# A minibinder for an SMP-30/gluconolactonase/LRE family protein

The surface this binder covers is made mostly of loops, with a few short stretches of strand, and mixes hydrophobic side chains with glycines and acidic residues. It belongs to an SMP-30/gluconolactonase/LRE family protein from a Chloroflexota bacterium. The 70-residue binder meets it with two strands, two helices and their connecting loops.

Target sequence: MTACPIVGPASPAGDICWDGAQSKVLNWTAGTVRSFAVPGPEFQLLSPDGTRVALVDNSGTSIQGTSVSMSGMFACTWVDDTHVLSGGDPQHQPRLANVANGSMVPVAAQGDCAGRLPGGL

Starting binder: GIEVRFEPELGTFFIVGPLPESFEEFIEVVRLINKAKRKLGAKPYEISEEHLEYLRAAFKPYKRYYELRR

Modelled complex:
């Protein structure tokens, strides 16, 4: 069996692993429910309902299988099925992005992401 | 020092301070998250010997994310 290390935090629906060629969406009860090719492991985020994947790399965040791209925005988690959050740093507030259109707003919070309720590491 | 805050509107724990660079620092972040979770009445993440392998696997993606942020 090929190893498939996880590449992002656990979602209520499951997790994502990368086997060296493909990412696999793992549902907690059904096993692998989706696969897609990516060139590297990067940081990948499964939405709470398990239907969307945010791909995070050196350029920013994109939504797998769509044209939505948020340049320079490094998402750390989904806050619901339509919004991803980017952590802040000493000079910048965290930002919330709508994945339907890529629009972003700053939010009244401080610091960078670590985990969620509901959700896991 | 490092602090963890929970933002209820975002459902998200935030690290305020230096980001973890090692598994040991990540475990300290998890302990701070658990302290915050207990105040909220939420079940803490397991940090037993049998769970440490899972936590090491969970840290690797977070380490990549924190490196992108630098």
């Amino acid at each position: 069996m090929t190893a498939c290390p996880i590449v992002g935090p656990a979602s209520p629906a499951g997790d994502i692993c990368w086997d060296g060629a493909q990412s696999k969406v793992l549902n907690w009860t059904a096993g692998t429910v989706r696969s897609f090719a990516v060139p590297g492991p990067e940081f990948q985020l499964l939405s709470p309902d398990g239907t969307r994947v945010a791909l995070v790399d050196n350029s920013g965040t994109s939504i797998q299988g769509t044209s939505v791209s948020m340049s320079g925005m490094f998402a750390c988690t989904w806050v619901d099925d339509t919004h991803v959050l980017s952590g802040g740093d000493p000079q910048h507030q965290p930002r919330l992005a709508n994945v339907a259109n890529g629009s972003m707003v700053p939010v009244a919070a401080q610091g960078d992401c670590a985990g969620r309720l509901p959700g896991g590491l | 020092g490092i602090e963890v805050r929970f933002e209820p509107e975002l459902g998200t724990f935030f690290i305020v301070g230096p980001l973890p660079e090692s598994f040991e620092e990540f475990i300290e972040v998890v302990r701070l998250i658990n302290k915050a979770k207990r105040k909220l009445g939420a079940k803490p993440y397991e940090i037993s010997e049998e769970h440490l392998e899972y936590l090491r696997a969970a840290f690797k993606p977070y380490k990549r994310y924190y490196e992108l942020r630098r």

All structures and effects described here come from a structural model and, however plausible, remain unverified predictions. Each round alters the current lead, initially the starting binder, and is judged against it. Substitutions always refer to binder residues.

## The strands and their surroundings

Round 1 makes F6Y in the first strand, where the phenylalanine rests against target L117. The change is predicted to be tolerated, with no real gain, and is not kept. Tyrosine preserves the contact, so the added hydroxyl seems to matter little.

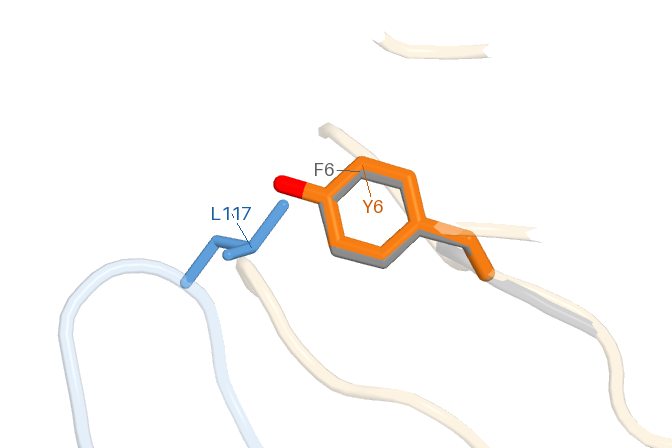
F6Y beside target L117, with the old side chain in gray, the new one in orange and target residues in blue. Dashes in these pictures mark polar contacts in a single prediction; some don't hold up in repeat predictions, and the text doesn't count them.

Round 2 pairs R5Q with A57Q. Binder R5, in the first strand, hydrogen-bonds to target Q110, while A57, in the second helix, touches target I6. The calculation has no clear preference, and the lead stands. Each glutamine only grazes its partner, suggesting that neither original contact is essential.

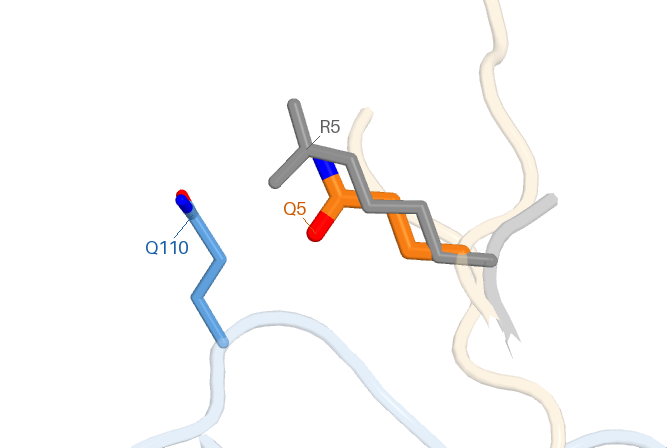
R5Q with target Q110.

Round 3 tries F13V in the second strand. F13 forms backbone hydrogen bonds with target A114 and G115 and lies along G115, R116 and L117. The variant is expected to be a weaker binder and is dropped. Valine keeps only the A114 bond and the L117 contact, and binder L10 and T12 lose their hydrogen bonds to target R116. The larger ring may help seat the strand.

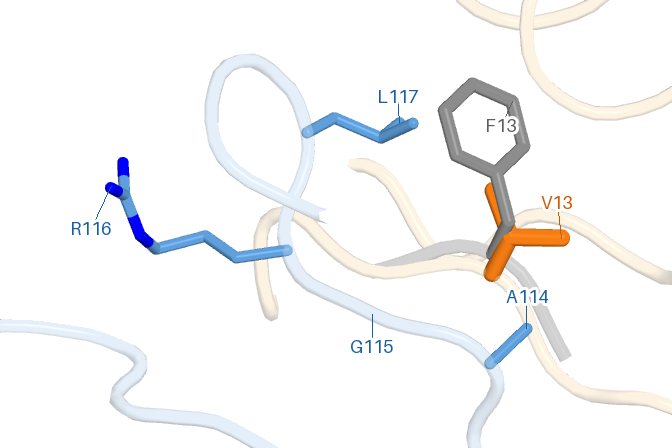
F13V with target A114, G115, R116 and L117.

Round 4 combines F26W, at a first-helix position touching target L121, with Y54I, at a second-helix position without steady target contact. The pair is favored by the calculation and becomes the current lead. Tryptophan still meets L121, isoleucine remains out of steady contact, and binder A57 leaves target I6. A broader ring could cover the leucine better, or the binder's own packing could improve, but neither substitution is tested alone.

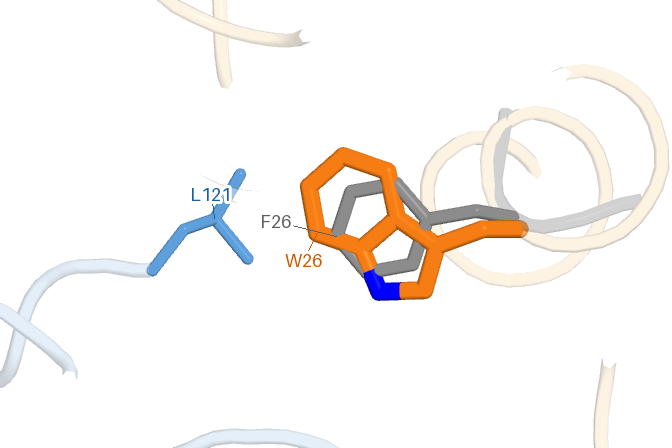
F26W with target L121.

Round 5 introduces F14I in the second strand. The ring of F14 is surrounded by target L85, P94 and the stretch from A109 to C113. By the model, the variant is far less likely to bind, and it is discarded. Isoleucine reaches only G111 and D112, while binder L10 and T12 lose their bonds to target R116. Hydrophobicity alone is apparently not enough here: the site seems to need the reach and flat face of a ring.

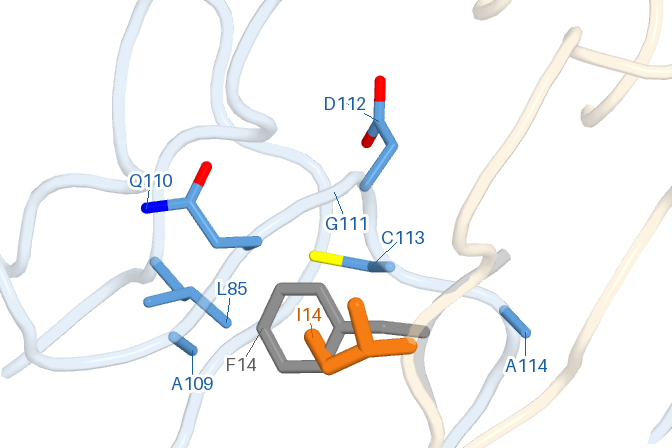
F14I with target L85 and A109 through A114.

Round 6 makes L19I in the loop after the second strand, where leucine leans on target D112. This is disfavored by the calculation, so leucine stays. Isoleucine also touches D112, and the contacts do not explain the loss. Branching closer to the backbone may suit this loop poorly.

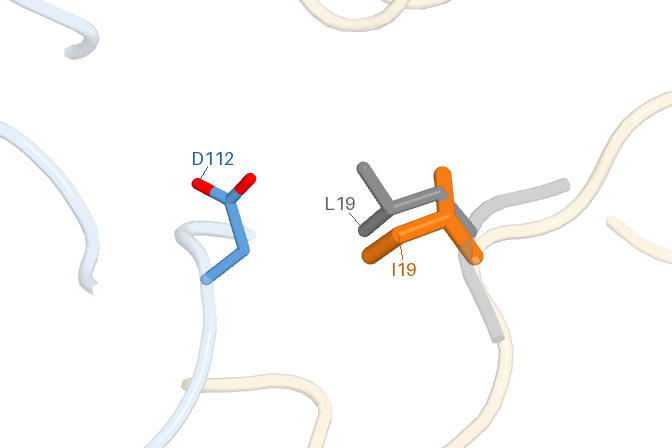
L19I with target D112.

## The second helix and the strand pairing

Round 7 joins F13S to L68S. F13 lies along target A114 to L117, and L68, near the end of the second helix, contacts target V56, D57 and N58. The pair is predicted to be severely damaging and is rejected. The model cannot place this binder reliably. Small polar serines plausibly remove packing at both sites, though their separate costs are unknown.

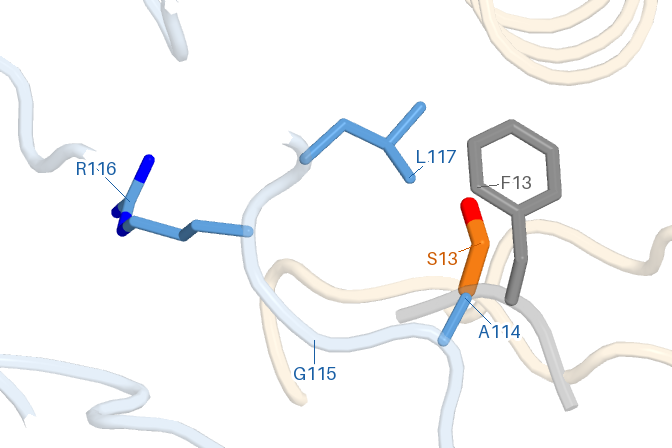
F13S with target A114, G115, R116 and L117.

Round 8 tests A58S and R69K, both in the second helix. A58 only brushes target I6 and L121, whereas R69 hydrogen-bonds to the backbone of target G87 and G88 and forms salt bridges with D89 and D112. Predicted binding is essentially unchanged, and the lead is retained. Serine stays peripheral. Lysine keeps the backbone bonds and the D112 bridge, and touches F74 and D89 without bridging to the latter. Either positive side chain appears able to serve this acidic site.

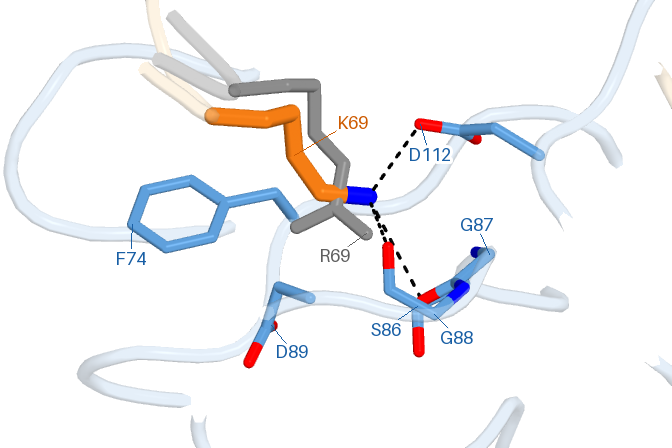
R69K with target F74, S86 through D89, and D112.

Round 9 brings L55I and Y65R into the same helix. L55 scarcely reaches target L121. Y65 nestles against target F43, F74, C76 and D112, hydrogen-bonding to D112 and the F74 backbone. A much weaker binder is expected, and neither substitution is kept. No dependable binding arrangement emerges. Arginine is probably a poor substitute for a ring between two phenylalanines, even with an aspartate nearby, although L55I may contribute.

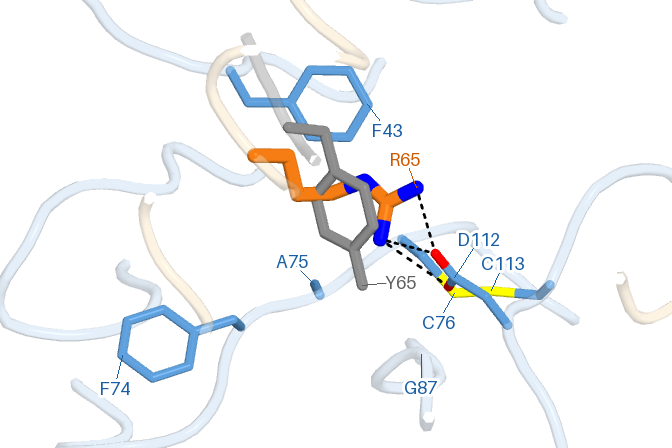
Y65R with target F43, F74, A75, C76, G87, D112 and C113.

Round 10 couples F14E with L68I, changing the ring beside target L85 and P94 and the leucine against target V56 to N58. The calculation strongly disfavors the pair, which is set aside. Its position on the target is uncertain. Glutamate would put a negative charge in a largely nonpolar site next to D112, a plausible cause given round 5, but L68I cannot be excluded.

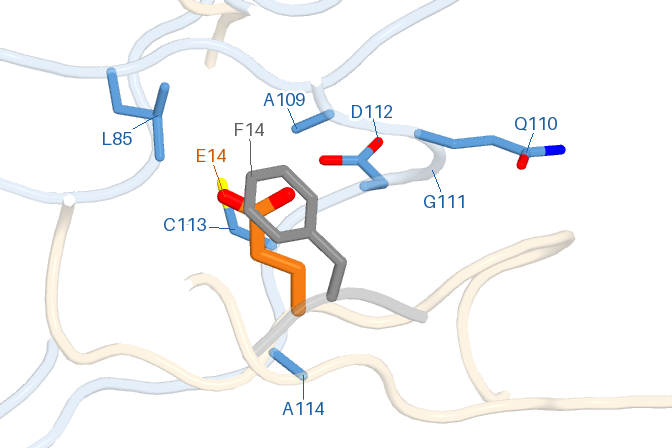
F14E, laid onto the earlier design's pose, with target L85 and A109 through A114.

Round 11 makes L19M and Y62R. L19 touches target D112, and Y62, in the second helix, contacts target P9, A114 and L121. Together they make binding far less likely by the model, so the lead holds. No trustworthy complex is obtained. A charged arginine may sit badly among those nonpolar partners, though round 6 shows that position 19 is sensitive too.

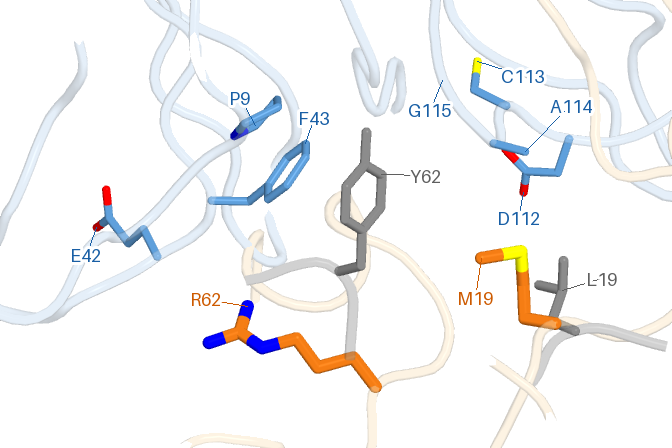
Y62R and L19M, laid onto the earlier design's pose, with target residues including P9, F43, D112 and A114.

Round 12 combines Y65R with L68A, replacing the tyrosine between target F43 and F74 and the leucine beside target V56 to N58. The predicted damage is large, and both are discarded. Again the model finds no convincing placement. Two such results with Y65R point toward a need for the ring, without isolating it, and alanine probably sacrifices packing as well.

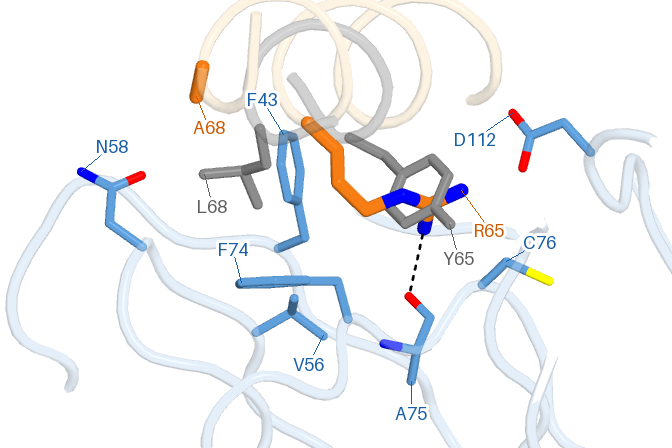
Y65R and L68A with target F43, V56, N58, F74, A75, C76 and D112.

## Around target D112 and A114

Round 13 tries I15T in the second strand and I33L in the first helix. Both isoleucines touch target A114, and I15 also pairs its backbone with target D112. The combination is predicted to be advantageous and becomes the current lead. Threonine keeps the backbone bond but leaves A114, which leucine only skims. The binder shifts on the target: its V30 and Y45 now meet target L117, and its H51 hydrogen-bonds to the backbone of target P118. Meanwhile binder F6, L10 and G11 give up interactions with target R116 or L117. The benefit may come from this reseating and cannot be assigned to either substitution.

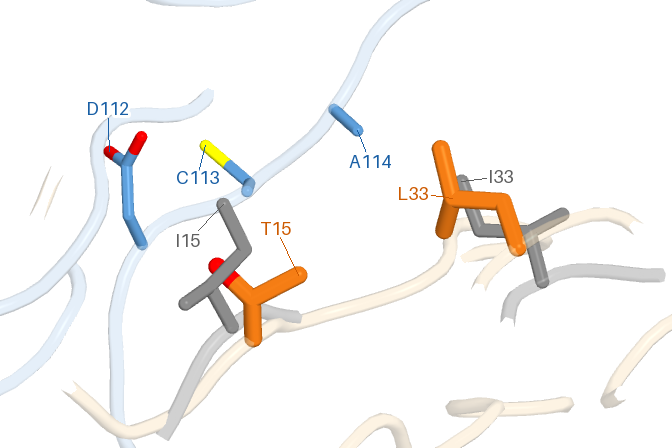
I15T and I33L with target D112, C113 and A114.

Round 14 places T12V and F13V side by side in the second strand. In the current lead, T12 touches target L85 and F13 has just its backbone bond to target A114. This variant is expected to bind far more weakly and is dropped. Yet V12 adds target T77, and V13 adds G115 and L117. Losses lie elsewhere, including binder E7 from target A109 and F14 from target G111. The contacts explain the large penalty poorly, but its direction agrees with F13V alone.

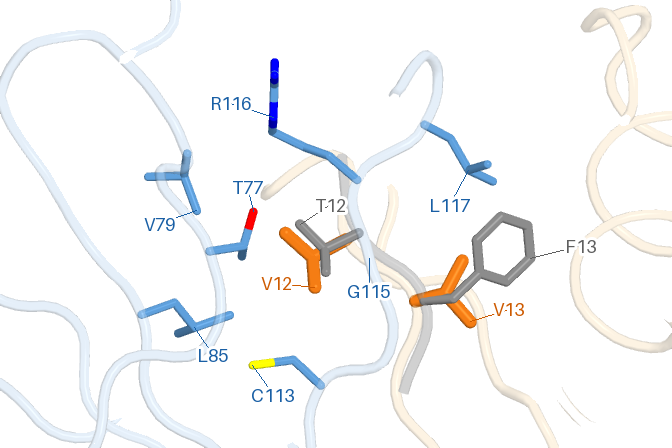
T12V and F13V with target T77, V79, L85, C113 and G115 through L117.

Round 15 makes P61F and Y66L in the second helix. P61 fits against target V7 and F43, while Y66 has only a glancing contact with target D112. The pair is heavily disfavored by the calculation and is not adopted. The model gives no reliable pose to inspect. Phenylalanine may crowd the proline's site, or either change may disturb the binder's fold.

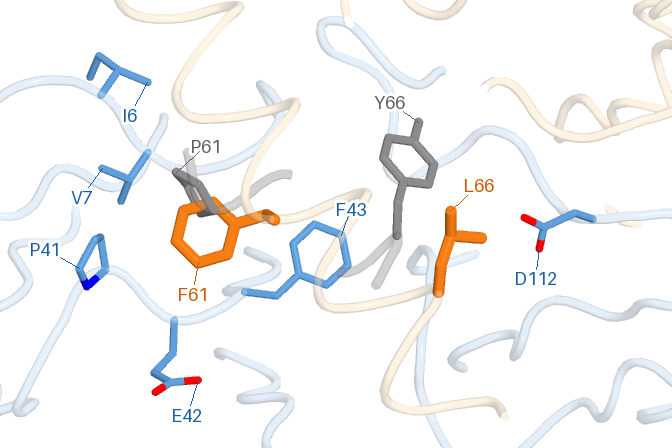
P61F and Y66L with target I6, V7, P41, E42, F43 and D112.

Round 16 applies R69K alone. Here the arginine touches target G87, hydrogen-bonds to the G88 backbone and forms a salt bridge with D112. The variant is expected to be a stronger binder and becomes the current lead. Lysine keeps the bridge and bonds to both glycine backbones, so its compact charged tip may fit this loop better. The neutral result in round 8 came with A58S and before the binder shifted, and either could account for the difference.

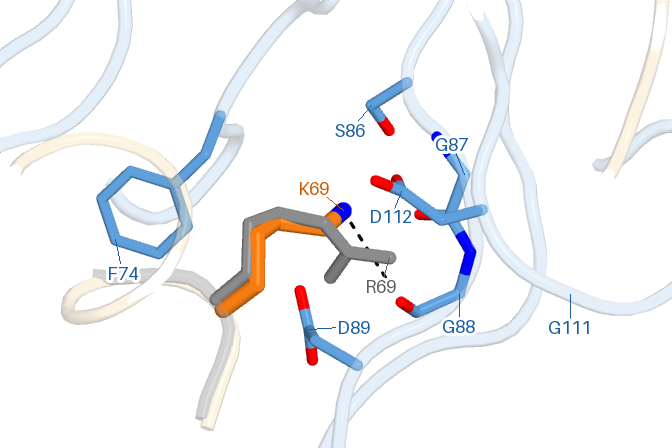
R69K with target F74, S86 through D89, G111 and D112.

## What the target wants

The best design overall is the round 16 lead, carrying I15T, F26W, I33L, Y54I and R69K. The calculation strongly favors it over the starting binder and is confident in its interface.

Final binder: GIEVRFEPELGTFFTVGPLPESFEEWIEVVRLLNKAKRKLGAKPYEISEEHLEILRAAFKPYKRYYELKR

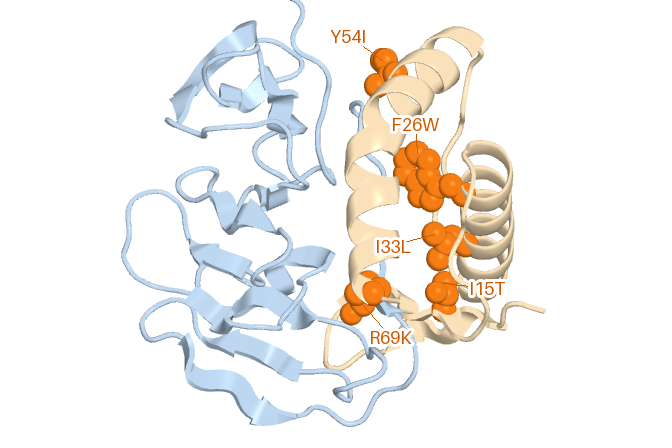
The final complex, with the target in pale blue, the binder in pale orange and side chains that differ from the start as orange spheres.

The predictions favor a binder strand that pairs with the backbone of target D112 and A114 through positions 15 and 13. Phenylalanine is preferred at 13 and especially at 14, where it meets target L85, P94 and A109. Leucine suits position 19 better than isoleucine. At 69, a positive side chain, preferably lysine in the final arrangement, links target D112 to the G87 and G88 backbone.

Evidence from paired substitutions is less certain. It favors keeping compact P61 against target V7 and F43, aromatic Y62 by P9, aromatic Y65 between F43 and F74, and L68 beside D57 and N58. W26 with I54, and T15 with L33, are best retained as pairs. Positions 5, 6, 57 and 58 appear more forgiving.

The changes to avoid, by the model, are smaller side chains at 13 or 14 and, more tentatively, charges at 14, 62 or 65, bulk at 61 and a shorter side chain at 68.